Student: The target is a bacterial transcription regulator, a TrmB N-terminal domain-containing protein.

Target sequence: MLNKIQKEQIKKALLQLDFSGKEADVYCSALLRSDSTVLTIANDTELSRGTVYDIIEKLKFKGYLAEIKKGKKRGITVESPTNKFYALLDAQHEQLQKTKKIVDDILPMIKSVNASEDFKPQIRVYSGDKGFRQVWDEIFAYSGKSWLSIARMETFVKFSGEDYLEEILKKKTKLGFISRAINENSPWARKMQSRDRKDNRNTRLMPKEFVFPSTEIIFGDKIAMFSTAKENTILVIESQDFAQTHRVYFEMLWKFLERGGFSHEK

Starting minibinder: SDEDEEFLKMIRQLEKALKFLLYAASLLEGDDDGDDDDDDFERFFMKKNSPAAKFLRRQLEHKLKILEMMEKDFLKEDD

In silico complex, binder last:
């Protein structure tokens, strides 16, 4: 017997597998009864019999439910759940492989992010002031002495503090780092842009209606992603493919902004 | 023009690449080489809901939104 918590866990899983709320309710009713009918499912779900019938037909078409006969009665049974859900996982894996091939087609144009069987990004998680400083130490250890950034300056400064931001900027120029930035169009971001020459930076601003959720720094084969001070999470993702994909994203957005992209009035 | 069509093609291909990274990131947050006897569904959803996984997913989803808006804006120019 499944308890209420287990039933809710199953429903949440089904919703993530593209079931609607009503489809999940109907499926769960049929899964948990050995003698399901349109009537018993309608009673369990508190849906009209017509609605239940339509959902059952849809789920039958998708292969989740089947009709059975027991003598004169017509019932609803769940198709082998284990086999069905593993087949779904196999289909997702196949779609992932097809998407990977499409990425491989664009990589020569982006200059050689190698499609790799060993796509295994290393993800490190940091927090607090110590973590923030450790990540910036790692950025400044990069021998290429450059980075690309996409930033929400307001949240970044709240996380770092203004004093540490100035330390970062001083160290940047001392060590000869250069950067390009795409920032939200806010007072903080415009202030930083006005200092571009001093700070070895070239900044482009998004239109004012655009707000980035956080800040990221792309350097070499790594991306540092800084959340907000409240969320207090910093990710460093080390992967040649991950970093190169994000570099392509940056370059396309950079070029799009140069062309006057996001112009809204004709 | 041929340049405009190439740019749109690149946007759409990058959208697919970011969707791939989103899915792969969810799997990597959950791949602990575990010998756990837990249900695969439960492990998948628990790992997908970690604070770090939620943050990464949000970043990738926002990039997909920006790419969609770039595509939409670019198609208006072709009118």
């Amino acid at each position: 017997m499944l308890n209420k918590i287990q039933k809710e866990q199953i429903k949440k899983a089904l919703l993530q597998l593209d079931f609607s709320g009503k489809e999940a309710d109907v499926y769960c009713s049929a899964l948990l009864r050995s003698d399901s009918t349109v009537l018993t499912i309608a009673n369990d779900t508190e849906l009209s019999r017509g609605t239940v019938y339509d959902i059952i037909e849809k789920l039958k078409f998708k292969g989740y439910l089947a009709e059975i006969k027991k003598g004169k009665k017509r019932g609803i049974t769940v198709e082998s759940p284990t086999n069905k859900f593993y087949a779904l996982l196999d289909a997702q894996h196949e779609q992932l492989q097809k998407t990977k091939k499409i990425v491989d087609d664009i990589l020569p144009m982006i200059k050689s992010v190698n499609a790799s069987e060993d796509f295994k990004p290393q993800i490190r998680v940091y927090s607090g002031d110590k973590g923030f400083r450790q990540v910036w130490d790692e950025i400044f250890a990069y021998s290429g002495k450059s980075w690309l950034s996409i930033a929400r300056m307001e949240t970044f400064v709240k996380f770092s503090g203004e004093d540490y931001l100035e330390e970062i900027l001083k160290k940047k120029t001392k060590l000869g780092f250069i950067s390009r930035a795409i920032n939200e169009n806010s007072p903080w971001a415009r202030k930083m842009q006005s200092r571009d020459r001093k700070d070895n930076r070239n900044t482009r601003l998004m239109p004012k209606e655009f707000v980035f959720p956080s800040t990221e720094i792309i350097f070499g084969d790594k991306i540092a992603m800084f959340s907000t001070a409240k969320e207090n999470t910093i990710l460093v993702i080390e992967s040649q493919d991950f970093a190169q994909t994000h570099r392509v994203y940056f370059e396309m957005l950079w070029k799009f902004l140069e062309r006057g992209g996001f112009s809204h009035e004709k | 023009s041929d340049e405009d069509e190439e740019f749109l093609k690149m946007i759409r291909q990058l959208e697919k690449a970011l969707k791939f990274l989103l899915y792969a990131a969810s799997l990597l947050e959950g791949d602990d080489d575990g010998d756990d006897d837990d249900d695969d569904f439960e492990r998948f959803f628990m790992k997908k809901n970690s604070p770090a996984a939620k943050f990464l997913r949000r970043q990738l989803e926002h990039k997909l939104k920006i790419l969609e808006m770039m595509e939409k804006d670019f198609l208006k120019e072709d009118d």

Tutor: Every structure and binding outcome here is a computed prediction, and none comes from an assay.

Student: I only have budget for variants predicted to improve binding. Does the binder substitution H62S qualify?

Tutor: It doesn't; predicted binding is flat. In the binder's third helix, H62 hydrogen-bonds to the backbone of target V211 and rests against F212 and P213. Serine keeps only the P213 contact, so the others seem dispensable. We keep H62.

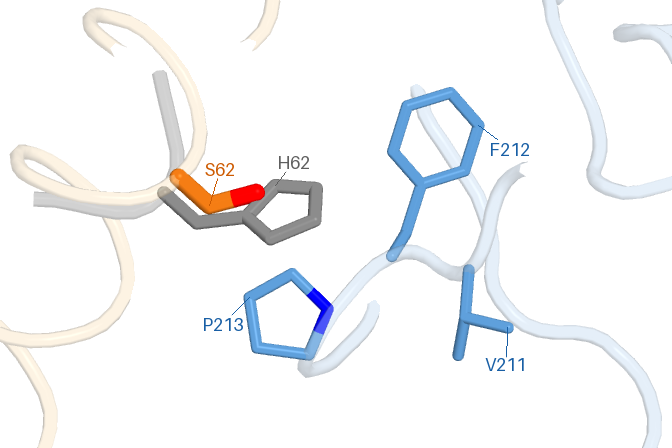
H62S beside target V211, F212 and P213, with the old side chain gray, the new one orange and target residues blue. Only one of the repeated predictions is pictured each time, with dashes for its possible hydrogen bonds; the discussion ignores those that don't recur across predictions.

Student: Judge Q59S: does predicted binding drop?

Tutor: No, it climbs. Q59, also in the third helix, lies against target P213 and M225 and hydrogen-bonds to S214. Serine only grazes these and E216, while binder L18 and M46 gain contacts with target T245 and I123. Perhaps the shorter side chain lets the binder settle better. Q59S enters the working design.

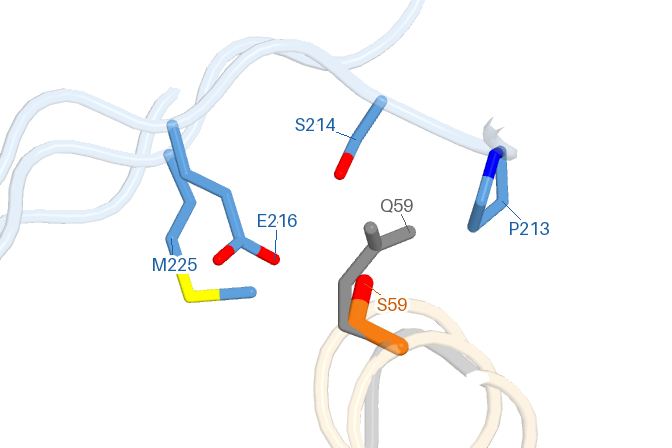
Q59S with target P213, S214, E216 and M225.

Student: Claim: E77Y is a better predicted binder than the working design. Agree or disagree?

Tutor: Disagree; it's about equal. E77, in a loop at the binder's end, has no lasting contact. Tyrosine reaches target H264, but that apparently adds little, and E77 stays.

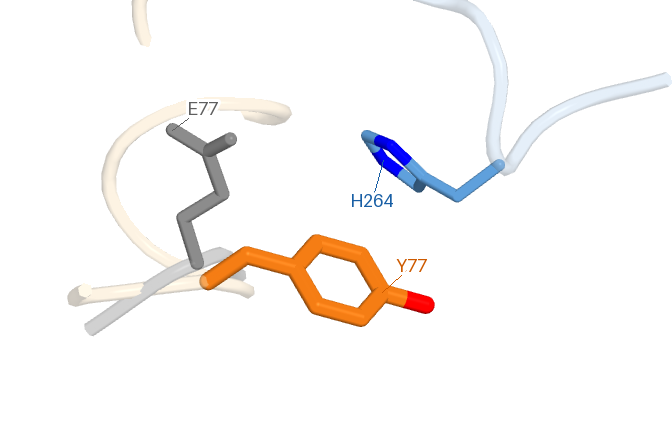
E77Y near target H264, with the old binder laid onto the new pose.

Student: Do F7L, F44H and F55W together earn a place in my budget?

Tutor: They don't; predicted binding falls sharply. In the first helix, leucine at 7 keeps target M252 but loses F256. Position 44 makes no steady contact either way. In the third helix, F55 sits against target S214, M225, F226, S227 and L235; tryptophan keeps these and adds T233. However, the pose shifts, and binder R58 loses its salt bridge to target E231. The larger ring may fit poorly, but no substitution can be blamed individually.

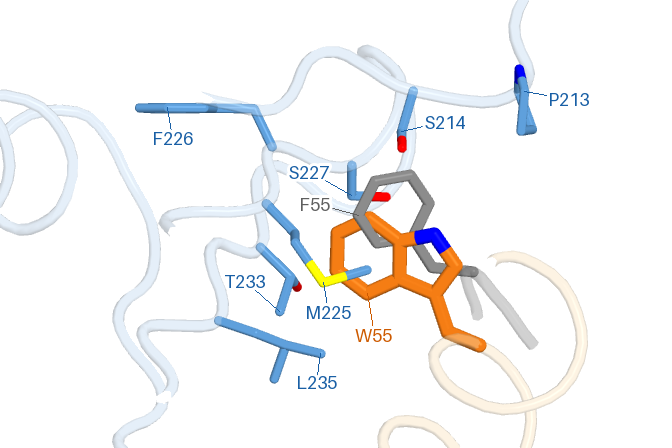
F55W with target P213, S214, M225, F226, S227, T233 and L235.

Student: Judge F55S by itself: does predicted binding drop?

Tutor: Yes, it drops. Serine gives up the ring's broad contact and only brushes target S227. The binder moves, and its M46 leaves target I123. A small polar group probably cannot replace that nonpolar surface, so F55 stays.

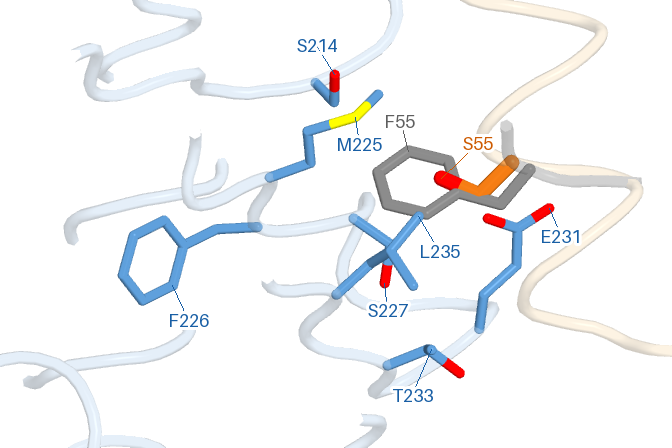
F55S with target S214, M225, F226, S227, E231, T233 and L235.

Student: Claim: F44S, R58K and M70I together improve predicted binding. Agree?

Tutor: Disagree; it's about equal. Serine at 44 skims target I123, and lysine at 58 loses the E231 salt bridge despite its positive charge. M70, late in the third helix, nestles among target M252, L253, F256 and F262. Isoleucine keeps all but L253, suggesting that this hydrophobic patch accepts another nonpolar shape. None is carried forward.

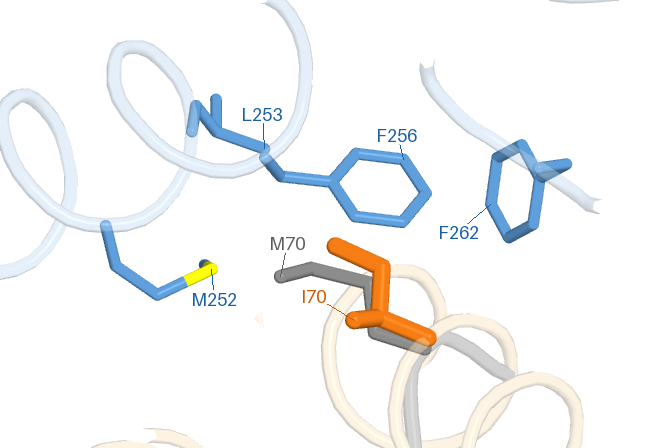
M70I with target M252, L253, F256 and F262, with the old binder laid onto the new pose.

Student: Does S59E qualify for my budget?

Tutor: It doesn't; predicted binding goes down. Where serine makes only glancing contact, glutamate hydrogen-bonds to target S214 but brings a negative charge close to E216. Repulsion is a plausible cause. Both glutamine and glutamate make the S214 bond and both trail serine, so length may matter too. We keep S59.

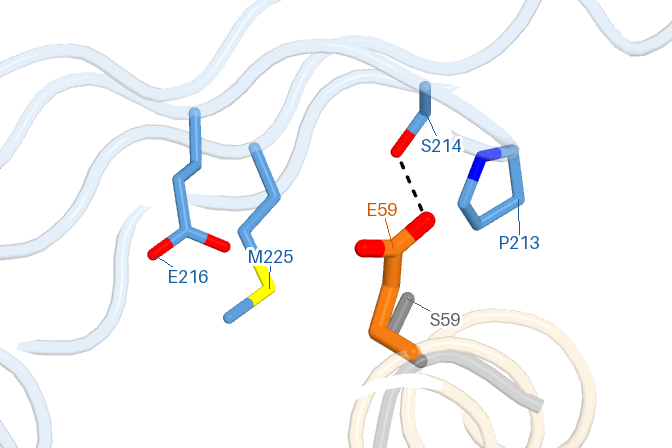
S59E with target P213, S214, E216 and M225, with the old binder laid onto the new pose.

Student: Judge F7H, L56V and L60M together: does predicted binding drop?

Tutor: Yes, steeply. Histidine at 7 loses target F256 and scarcely reaches M252. In the third helix, valine at 56 keeps M225 but loses I237, while methionine at 60 reaches F242, where leucine only grazed H246. The pose changes, and binder L18 and L21 leave target T245. Thinner hydrophobic packing may be responsible, though this round cannot separate the substitutions. All are set aside.

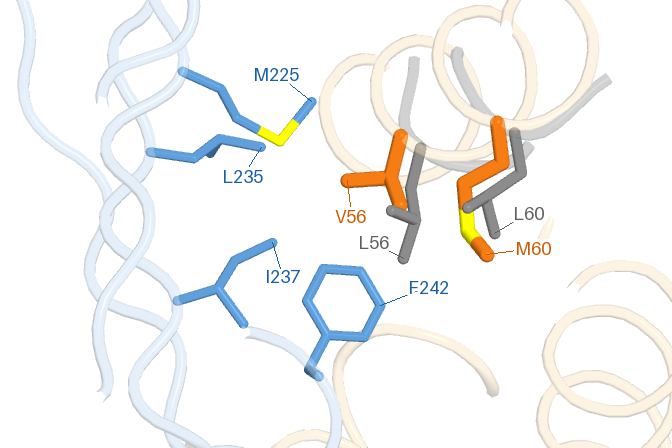
L56V and L60M with target M225, L235, I237 and F242, with the old binder laid onto the new pose.

Student: Claim: F55Q, R58I and L60A together beat the working design. Agree?

Tutor: Disagree; the variant is predicted to bind far worse. Glutamine at 55 hydrogen-bonds to the backbone of target M225 and touches S227 and L235, but covers less than the ring did. Isoleucine at 58 trades the E231 salt bridge for contact with P213, and alanine at 60 has no steady partner. The binder shifts, and its first helix loses contacts with target F256 and T245. The losses probably outweigh the new bond, so nothing is kept.

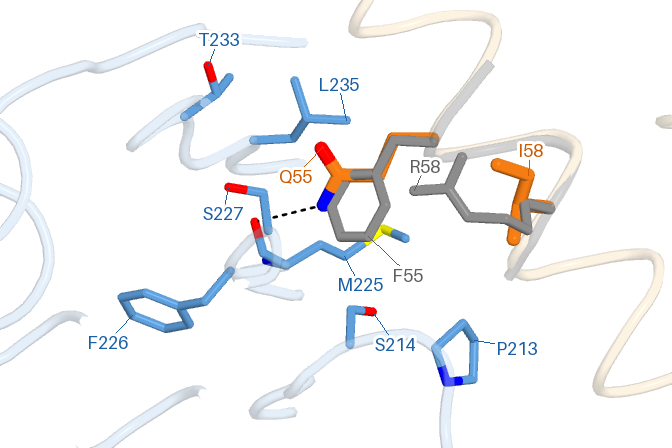
F55Q and R58I with target P213, S214, M225, F226, S227, T233 and L235.

Student: Would L21Q, A24Q and P51K together qualify for my budget?

Tutor: They qualify; predicted binding goes up. In the first helix, L21 rests on target F242 and T245. Glutamine preserves that packing and adds hydrogen bonds to T245 and H246, which suits a partly polar site. Position 24 has no steady contact before or after. Early in the third helix, P51 only skims target E231 and T233, whereas K51 lies against E231 and hydrogen-bonds to its backbone. These bonds may explain the gain, but the credit belongs to the set, which joins the working design.

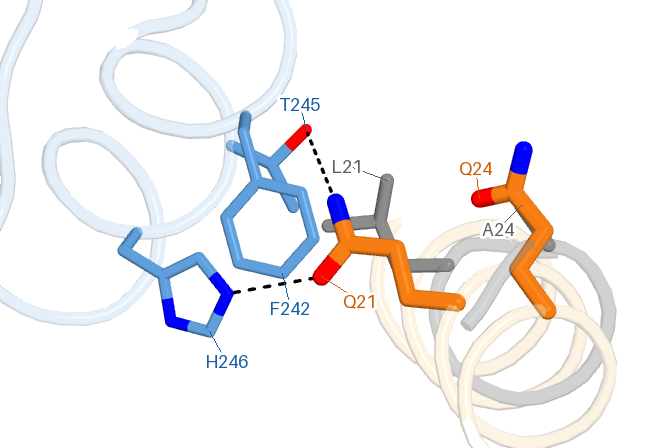
L21Q and A24Q with target F242, T245 and H246.

Student: Judge E42K, F55P and M69F together: does predicted binding drop?

Tutor: No, it holds steady. Loop position 42 stays clear of the target, and phenylalanine at 69 meets target F210 as methionine does. Proline at 55 touches S227, E231 and T233 but gives up S214, M225, F226 and L235, and binder K51 loses its hold on E231. Gains elsewhere may compensate: binder A52 reaches target L235, R58 reaches P213, and S59 hydrogen-bonds to E216. The working design is unchanged.

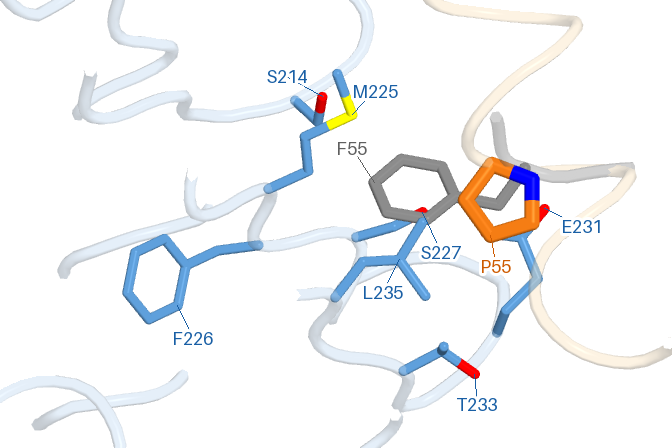
F55P with target S214, M225, F226, S227, E231, T233 and L235.

Student: Claim: M10R is a better predicted binder. Agree?

Tutor: Disagree; it's about equal. Both side chains lie against target M252 from the first helix, arginine presumably using its hydrocarbon stem. M10 stays.

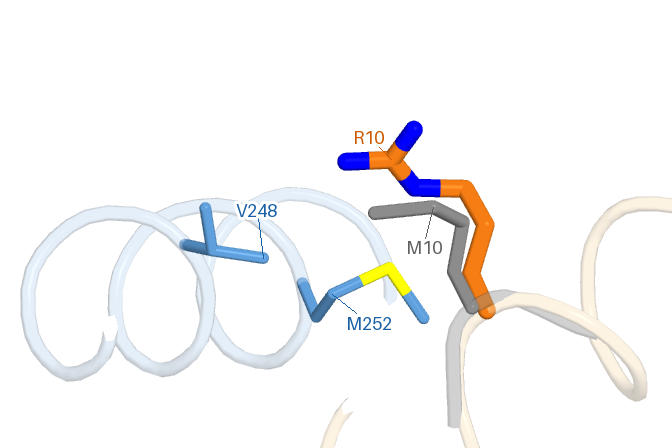
M10R with target V248 and M252.

Student: Do L28R, K48M and F55V together qualify for my budget?

Tutor: They don't; predicted binding is flat. Arginine at 28 loses leucine's faint contact with target I123. Valine at 55, like proline, touches only S227, E231 and T233. Meanwhile methionine at 48, in the second helix, reaches I123 and L235, where lysine had no steady partner. That new packing may offset the missing ring and the hydrogen bonds lost by binder Q21 and K51. None is adopted.

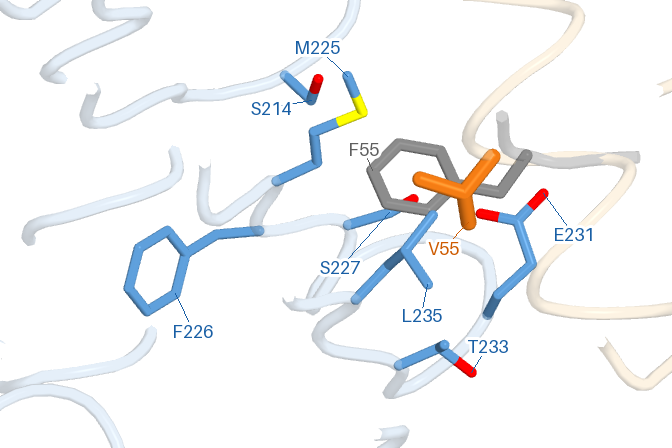
F55V with target S214, M225, F226, S227, E231, T233 and L235.

Student: Judge K16Q: does predicted binding drop?

Tutor: No, it holds steady. Neither side chain at this first-helix position makes lasting contact with the target, which fits the lack of effect. K16 stays.

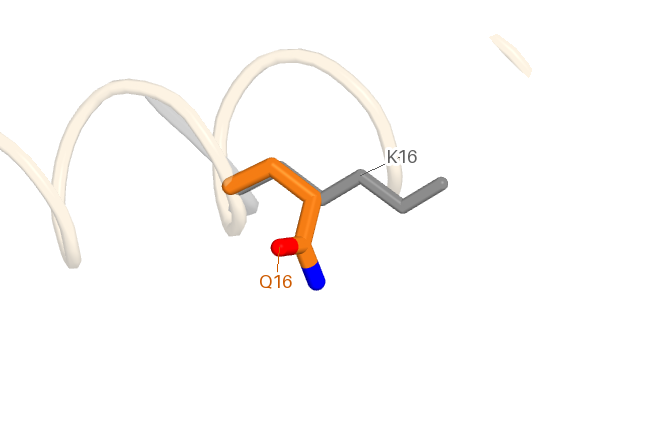
K16Q, with no target residue close enough to draw.

Student: Which design is best overall?

Tutor: The one carrying L21Q, A24Q, P51K and Q59S. It is predicted to bind far better than the start, with a confidently modelled interface.

Final sequence: SDEDEEFLKMIRQLEKALKFQLYQASLLEGDDDGDDDDDDFERFFMKKNSKAAKFLRRSLEHKLKILEMMEKDFLKEDD

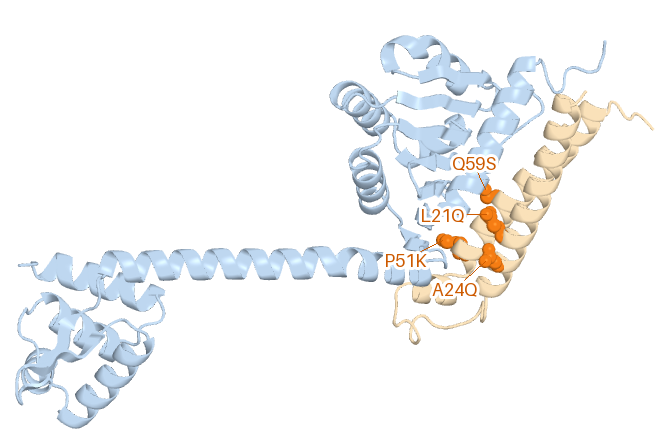
The final complex, with the target pale blue, the binder pale orange and side chains that differ from the start as orange spheres.

Student: So what does this target want from a binder?

Tutor: The predictions favor nonpolar packing from the first and third helices. Binder F7, M10, L14, L67 and M70 cover the target helix bearing Y249, M252 and F256, while I66 and M69 meet target F210. Binder F55 and L56 lie against target M225 and its neighbors. Phenylalanine is the safest choice at 55, although proline and valine are tolerated alongside other substitutions.

Around that packing, they favor a small, uncharged serine at 59, and glutamine at 21 with lysine at 51 as hydrogen-bonding partners, though those are only tested together with A24Q. Binder R58 and K63 pair with target E231 and E216, and D73 hydrogen-bonds to F262 and H264. The contributions of K63 and D73 are untested, while positions 10 and 62 show some latitude.

The predictions argue against glutamate at 59, beside target E216, and against serine at 55. Be wary too of changing several packing residues at once, since the largest predicted losses all combine such changes with a shifted pose.